Antibody recognition of an HMA domain from Pseudomonadota

The surface covered by the antibody comprised an arginine-rich helix, the end of a second helix and the adjoining loops. It belonged to an HMA domain-containing protein from Pseudomonadota, and the binder was an Fv of paired heavy-chain and light-chain variable domains. All structures and changes in binding were computed, and none was checked by measurement.

Target sequence: MKLSIEDMSCEGCARSVTRAIQRVDPGAEVVVDRPGGTAEVTTAASGEALLAALAQAGYPSQILSR

Starting design: VH: EVQLVESGGGLVQPGGSLRLSCAASGFTSSYRAMHWVRQAPGKGLEWVASIDRLEGANYYADSVKGRFTISADTSKNTAYLQMNSLRAEDTAVYYCAREEIYSGIEYWGQGTLVTVSS VL: DIQMTQSPSSLSASVGDRVTITCRASQSIRNELAWYQQKPGKAPKLLIYSASTLQSGVPSRFSGSRSGTDFTLTISSLQPEDFATYYCQQELGDTWTFGQGTKVEIK

Predicted complex (target, then binder):
């Protein structure tokens, strides 16, 4: 799935986003495009669970494609 | 029971080398990273080096860059810290620590003492 | 490097007191902060991660919070076993820097 992720303005934001997703699904593959504000995620977890975890970490996000 | 056990500490002269080992046992899941954290006598905790399994990268404190090398052998469940060009200020208890995906640095060894002295 | 400034460096308190320890990050670290307890001669113990999430098995009298780059560890009712040194540690970026520690003495 592909996510739109807001407010990735810091050097460690890609790592922080990756950690937030992997806290939901430890086996998730995550590729973050920090300049583009997106992440590609291969996961068994629901998109809704990822959005909640990202919001809690301070990264408002939306599902772009499933 | 999960356990981390450090070994390889001892007395060494300035300019010398030591290799620390951290044997992990009892863990059934993947980890995020392994860390070395040191504490000089009567001082606070100082992060030294990390190997991040998920990112495939190694990280070092500025105080040890170029002198220390972190590595891991996943087949032996063991992390290593190669310490070269040792200085008196490297004298400390060295902790091995394991960072889980779900939390911070949850598991710590007992520490191994490194003394760098003439 | 992200620097963590911890205060106070030491404090004395009585059993039952509310104790507050603070850390300030030199730049935004979001919620990527952990708190550790260390007793003399022992390895550190994780108390709180992600700024406010209590580690399993840690008593509920411990809590953490964030306001911007300021982070707080609170012990709501100090117990005799809480005599220890406390460290904050940032989990963001390419470094895992610690605060300098706060020694809590029970009187």
């Amino acid at each position: 799935m592909k996510l739109s992720i807001e407010d990735m303005s810091c050097e460690g934001c890609a790592r922080s986003v990756t950690r937030a997703i992997q806290r939901v699904d430890p086996g998730a593959e995550v590729v973050v495009d920090r300049p583009g504000g997106t992440a590609e995620v291969t996961t068994a977890a629901s998109g809704e669970a990822l959005l909640a975890a990202l919001a809690q970490a301070g990264y408002p996000s939306q599902i772009l494609s499933r | 029971e999960v356990q981390l056990v450090e070994s390889g500490g001892g007395l060494v002269q300035p300019g010398g080398s030591l290799r620390l080992s951290c044997a992990a046992s009892g863990f059934t899941s993947s980890y995020r990273a392994m860390h070395w954290v040191r504490q000089a006598p009567g001082k606070g905790l100082e992060w030294v080096a990390s190997i991040d399994r998920l990112e495939g990268a190694n990280y070092y404190a500025d105080s040890v860059k170029g002198r220390f090398t972190i590595s891991a052998d996943t087949s032996k469940n063991t992390a290593y810290l190669q310490m070269n060009s040792l200085r008196a200020e490297d004298t400390a208890v060295y902790y091995c620590a394991r960072e889980e995906i779900y939390s911070g640095i949850e598991y710590w060894g007992q520490g191994t003492l490194v003394t760098v002295s003439s | 490097d992200i620097q963590m400034t911890q205060s106070p460096s030491s404090l004395s308190a009585s059993v039952g007191d509310r104790v507050t320890i603070t850390c300030r990050a030199s730049q935004s670290i979001r919620n990527e902060l952990a708190w550790y307890q260390q007793k003399p001669g022992k390895a550190p113990k994780l108390l709180i991660y992600s700024a406010s999430t209590l580690q399993s098995g840690v008593p509920s009298r411990f809590s953490g919070s964030r306001s911007g780059t300021d982070f707080t560890l609170t012990i709501s009712s100090l117990q005799p076993e809480d005599f220890a040194t406390y460290y904050c540690q940032q989990e963001l970026g390419d470094t895992w820097t610690f605060g300098q520690g706060t020694k809590v003495e029970i009187k």

Residues were numbered sequentially along each chain, without an antibody numbering scheme. Each round altered the best design so far, called the incumbent, which at first was the starting design.

Round 1 made heavy-chain L54V, for which the model expected binding to hold. The leucine, in CDR-H2, only grazed target Q22, and so did the smaller valine. Neighbouring heavy-chain E55 lost its salt bridge to target R15 without evident cost. The starting design remained the incumbent.

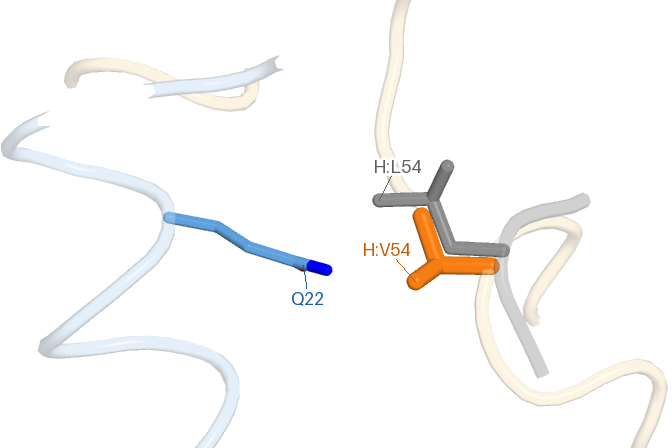
Heavy-chain L54V beside target Q22, with the old side chain in gray, the new one in orange and the target in blue. In every panel, a dashed line is a polar contact in that particular model; the text goes by what most predictions agree on, which may be fewer bonds.

Round 2 made light-chain E32Q, and versus the incumbent this variant was predicted to be much the stronger binder. The CDR-L1 glutamate had formed a salt bridge with target R19 and a hydrogen bond with target S16. Glutamine gave these up, still rested against S16, and hydrogen-bonded to the backbone of target A57. Its amide can donate to a backbone carbonyl, as a carboxylate cannot, which may explain the better fit.

The effects reached across the interface. Heavy-chain D52 gained salt bridges to target R15 and R19, and heavy-chain L54 settled against target P26, while heavy-chain I101 left target Q22 and light-chain W96 drew back from target R15. The variant became the incumbent.

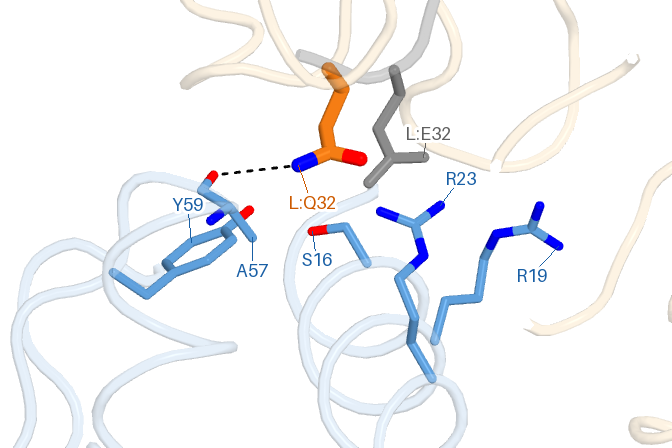
Light-chain E32Q with target S16, R19, R23, A57 and Y59.

Round 3 combined heavy-chain D52T and S103N with light-chain S50Y and T53G, and the modelled interface bound far worse. Heavy-chain D52 had paired with target R15 and R19, while heavy-chain S103 had only brushed target R23. Light-chain S50 and T53 had hydrogen-bonded to target R23 and Q56, respectively. The variant could not be placed reliably on the target, so loss of these polar contacts was only a plausible cause. It was discarded.

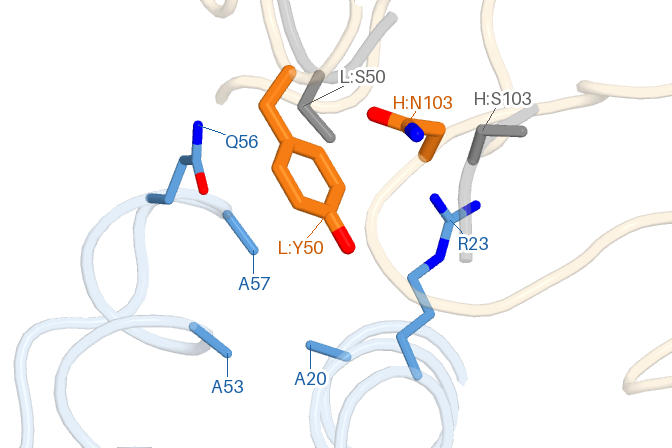
Light-chain S50Y and heavy-chain S103N with target A20, R23, A53, Q56 and A57.

In round 4, heavy-chain E55D appeared highly detrimental to predicted binding. Glutamate had both lain against target R15 and paired with its charge. Aspartate, one methylene shorter, kept only the salt bridge. Light-chain E91 gained a backbone hydrogen bond to target R19, but packing was lost between heavy-chain L54 and target P26, and between light-chain Y49 and target R23. Charge alone seemed insufficient at this position, and the incumbent stood.

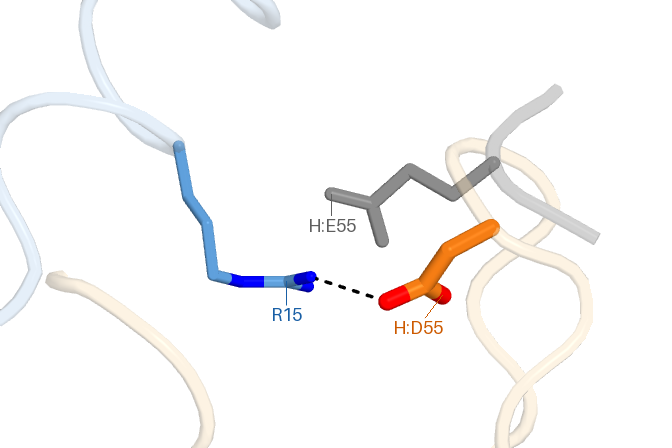
Heavy-chain E55D with target R15.

Given light-chain Y49F and G93Y in round 5, the antibody was expected to bind the target far worse. The framework tyrosine had leaned on target R23, whereas phenylalanine found no lasting contact. In CDR-L3, tyrosine lay against target E11 and G12, but the glycine's backbone hydrogen bond to target R15 was gone. Light-chain D94 picked up packing and a salt bridge with that arginine. However, light-chain N31 lost its backbone bond to target A57 and its contact with target G58, and light-chain Q32 left target S16. This loosening of CDR-L1 may have outweighed the gains, and neither substitution was kept.

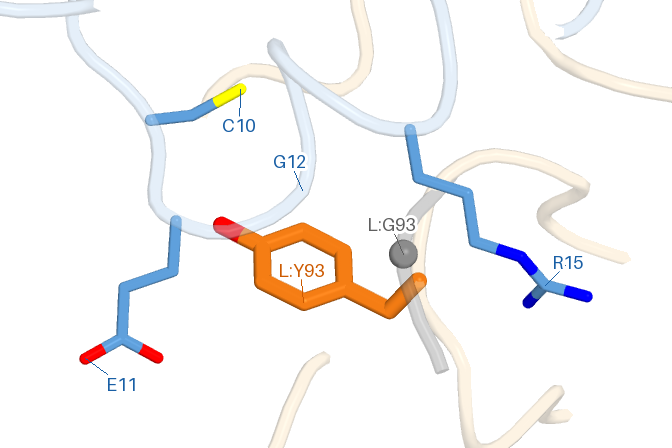
Light-chain G93Y with target C10, E11, G12 and R15.

Round 6 gave the binder heavy-chain Y102L and light-chain L92K, making a far weaker predicted hit than the incumbent. The CDR-H3 tyrosine had covered target R23 and P26, and the CDR-L3 leucine had covered target C10 and G12. No dependable complex emerged, and the pair was dropped. Lysine may have been ill suited to a largely nonpolar patch near arginines, although its effect was not isolated.

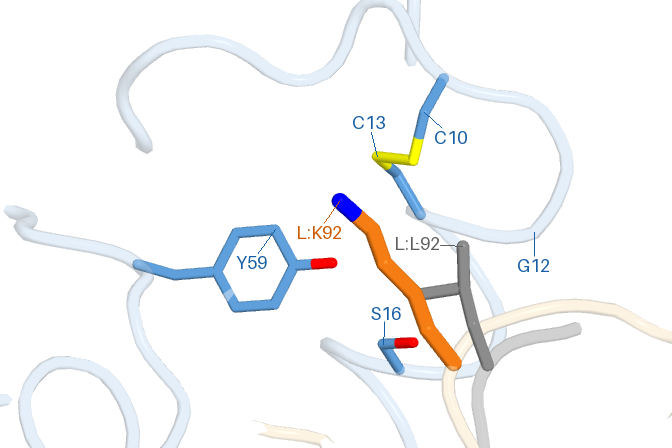
Light-chain L92K with target C10, G12, C13, S16 and Y59.

For round 7, with heavy-chain R32K and Y102I and light-chain T53M and L92E, the model expected binding to fall sharply. Besides altering the same positions as round 6, this set replaced a CDR-H1 arginine that had lain against target R19, despite their like charges, and hydrogen-bonded to target Q22. It also removed the threonine that bonded to target Q56. The new binding geometry was uncertain, no single cause could be assigned, and the incumbent stayed.

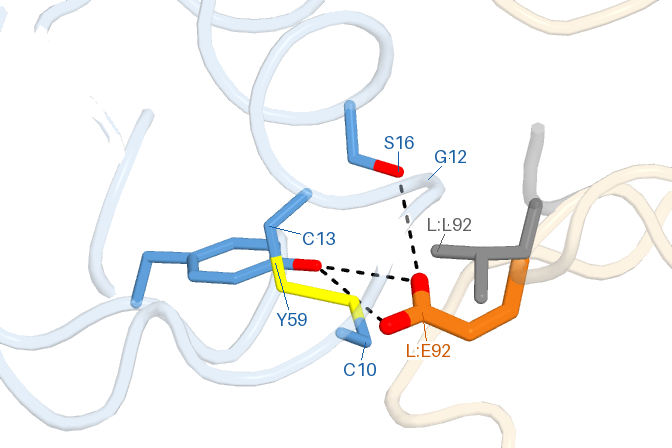
Light-chain L92E with target C10, G12, C13, S16 and Y59.

Round 8 made light-chain N31H, predicted to be much the weaker binder versus the incumbent. This CDR-L1 asparagine had hydrogen-bonded to the backbone of target Q56, while its own backbone bonded to that of target A57. Histidine preserved the packing against target A57 and G58 but lost the hydrogen bonds. The compact amide probably matched the exposed backbone at the helix end better than a ring could, and asparagine was retained.

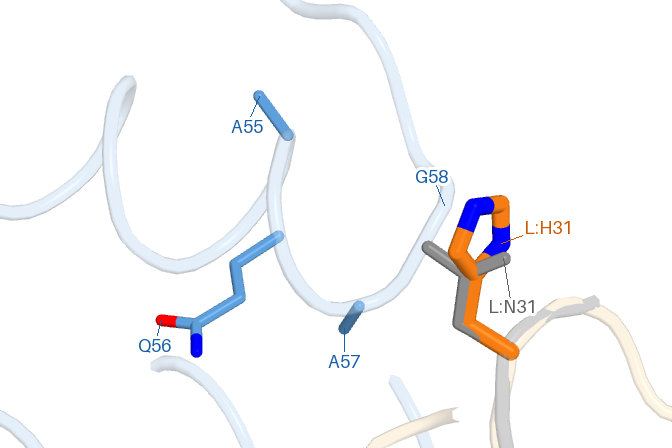
Light-chain N31H with target A55, Q56, A57 and G58.

With heavy-chain R32Y and D52W and light-chain N31Y and L92Q in round 9, the computed interface bound far worse. Large aromatic groups replaced polar residues that had engaged target R15, R19, Q22 and the backbone around Q56, while a polar amide replaced the leucine over target C10 and G12. Crowding and lost polar bonds were both possible, but there was no trustworthy structure to distinguish them. The set was rejected.

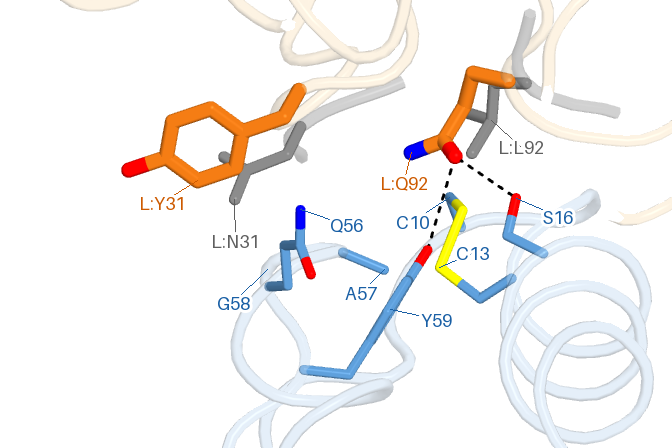
Light-chain L92Q and N31Y with target C10, C13, S16, Q56, A57, G58 and Y59.

In round 10, light-chain G93R appeared severely detrimental to modelled binding. The glycine backbone had hydrogen-bonded to target R15, and the variant found no convincing position on the target. A bulky cation so near that arginine could have brought both repulsion and strain in the loop. Glycine stayed.

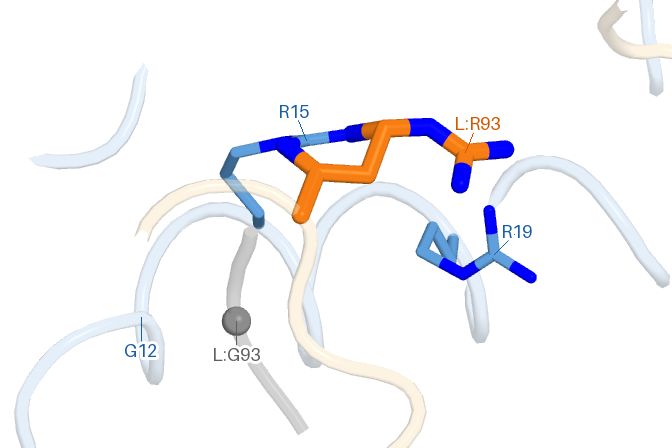
Light-chain G93R with target G12, R15 and R19.

Given heavy-chain Y59W and E99D and light-chain T53E and G93L in round 11, the antibody was predicted to bind much less well. Heavy-chain Y59 and light-chain G93 had both contacted target R15, heavy-chain E99 had paired with target R19, and light-chain T53 had bonded to target Q56. The new contacts could not be established, though disturbing several partners of the arginines together was a likely liability. None of these substitutions was carried forward.

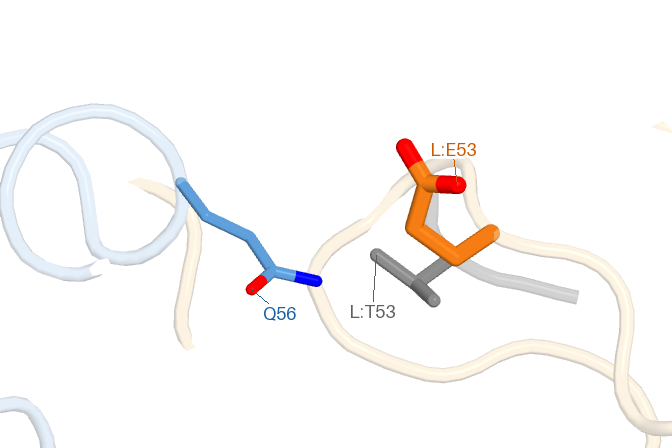
Light-chain T53E with target Q56, the variant overlaid on the incumbent's pose.

The binder with heavy-chain E55W, in round 12, was a weaker predicted hit than the incumbent. Tryptophan gave up the salt bridge to target R15 but kept the packing and extended it to target T18. Light-chain E91 gained a backbone hydrogen bond to target R19, while heavy-chain L54 came off target P26 and light-chain L92 came off target G12. The penalty was smaller than for aspartate, suggesting that packing was useful here but that the broad ring disturbed the fit elsewhere. The incumbent was unchanged.

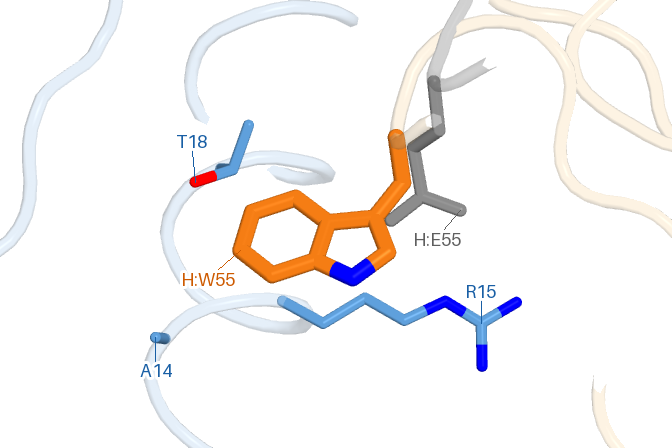
Heavy-chain E55W with target A14, R15 and T18.

For heavy-chain Y102H with light-chain L92M, in round 13, the model expected binding to rise. Histidine exchanged the tyrosine's packing against target R23 and P26 for a hydrogen bond to the R23 backbone. Methionine, flexible and nonpolar, still covered target C10 and G12 and also reached S16. Either change could have supplied the gain, which came although heavy-chain D52 lost its salt bridge to target R15. Both joined light-chain E32Q in the new incumbent.

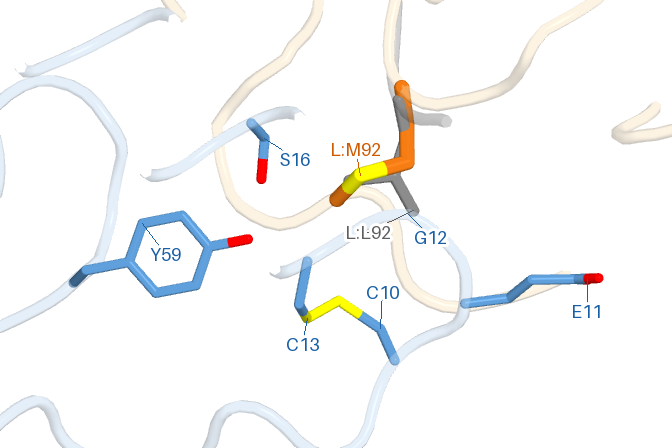
Light-chain L92M with target C10, E11, G12, C13, S16 and Y59.

Round 14 paired heavy-chain E55R with light-chain G93R, and versus the incumbent the variant was computed to be by far the weaker binder. Both original residues had engaged target R15, the glutamate by packing and a salt bridge and the glycine through its backbone. Flanking that arginine with more positive charge was presumably repulsive, although no reliable arrangement was obtained to show it. The pair was set aside.

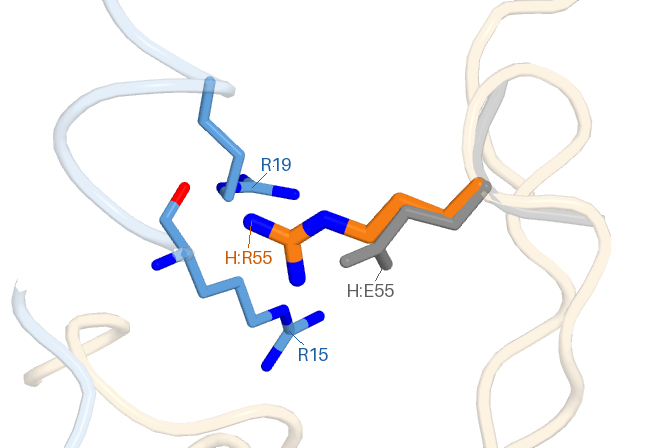
Heavy-chain E55R with target R15 and R19, the variant overlaid on the incumbent's pose.

Round 15 combined heavy-chain A33G and E55L with light-chain M92I and W96Y, and the modelled interface bound better. Heavy-chain position 33 made no persistent target contact before or after. Heavy-chain L55 gave up the salt bridge but lay across target R15, T18 and R19, plausibly exploiting the nonpolar stems of the arginines. Light-chain I92 kept the methionine's contacts and added a backbone hydrogen bond to target R15. Light-chain Y96 also hydrogen-bonded to that arginine, which the tryptophan had scarcely reached.

Further hydrogen bonds formed from heavy-chain R32 to the backbone of target R19, from the heavy-chain L54 backbone to target Q22, and from heavy-chain Y59 to target R15. The credit could not be divided among the substitutions, and all four were kept.

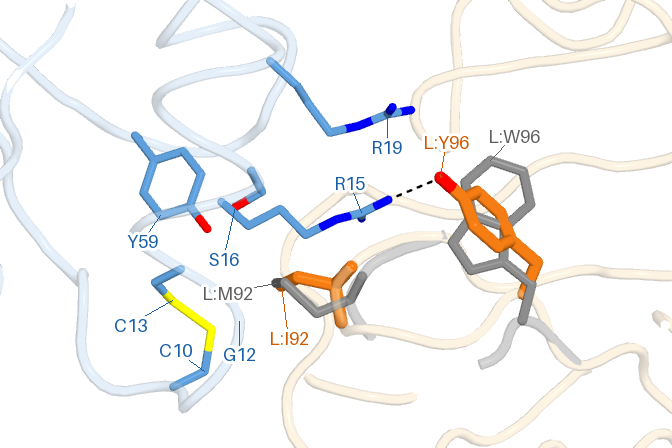
Light-chain M92I and W96Y with target C10, G12, C13, R15, S16, R19 and Y59.

The round 15 variant was the best design overall and was predicted to bind far better than the start, with a confidently modelled interface. It differed from the start by heavy-chain A33G, E55L and Y102H and light-chain E32Q, L92I and W96Y.

Final design: VH: EVQLVESGGGLVQPGGSLRLSCAASGFTSSYRGMHWVRQAPGKGLEWVASIDRLLGANYYADSVKGRFTISADTSKNTAYLQMNSLRAEDTAVYYCAREEIHSGIEYWGQGTLVTVSS VL: DIQMTQSPSSLSASVGDRVTITCRASQSIRNQLAWYQQKPGKAPKLLIYSASTLQSGVPSRFSGSRSGTDFTLTISSLQPEDFATYYCQQEIGDTYTFGQGTKVEIK

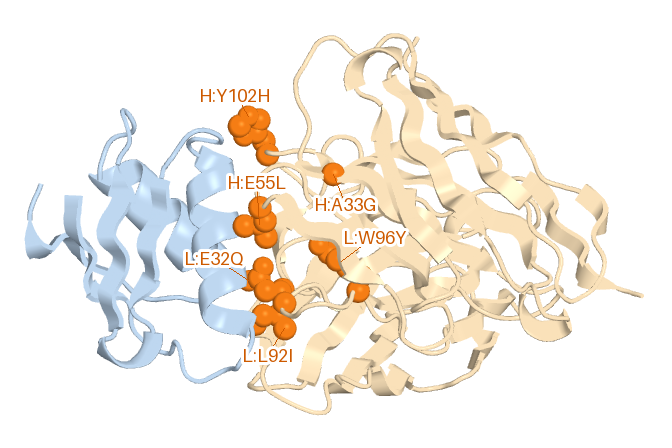
The final complex, with the target in pale blue, the binder in pale orange and the side chains that differ from the start as orange spheres.

The predictions favored a mixture of charge, hydrogen bonding and packing around the target's arginines. Target R19 was met by acids at heavy-chain 52 and 99 and light-chain 91. Target R15 was held without a salt bridge, by tyrosines at heavy-chain 59 and light-chain 96, the backbone of light-chain 91 to 93, and leucine at heavy-chain 55. Target R23 lay among heavy-chain I101, H102 and S103 and light-chain Y49 and S50.

The clearest preference, resting on single substitutions, was for neutral amides at light-chain 31 and 32, facing the backbone of target Q56 and A57. Glycine was favored at light-chain 93, where every variant with a larger residue fared far worse. A nonpolar side chain at light-chain 92, over target C10 and G12, was supported only by combined substitutions, as were heavy-chain L55 and H102 and light-chain Y96. The predictions disfavored added positive charge near target R15, a short acid or a very bulky ring at heavy-chain 55, and a ring at light-chain 31.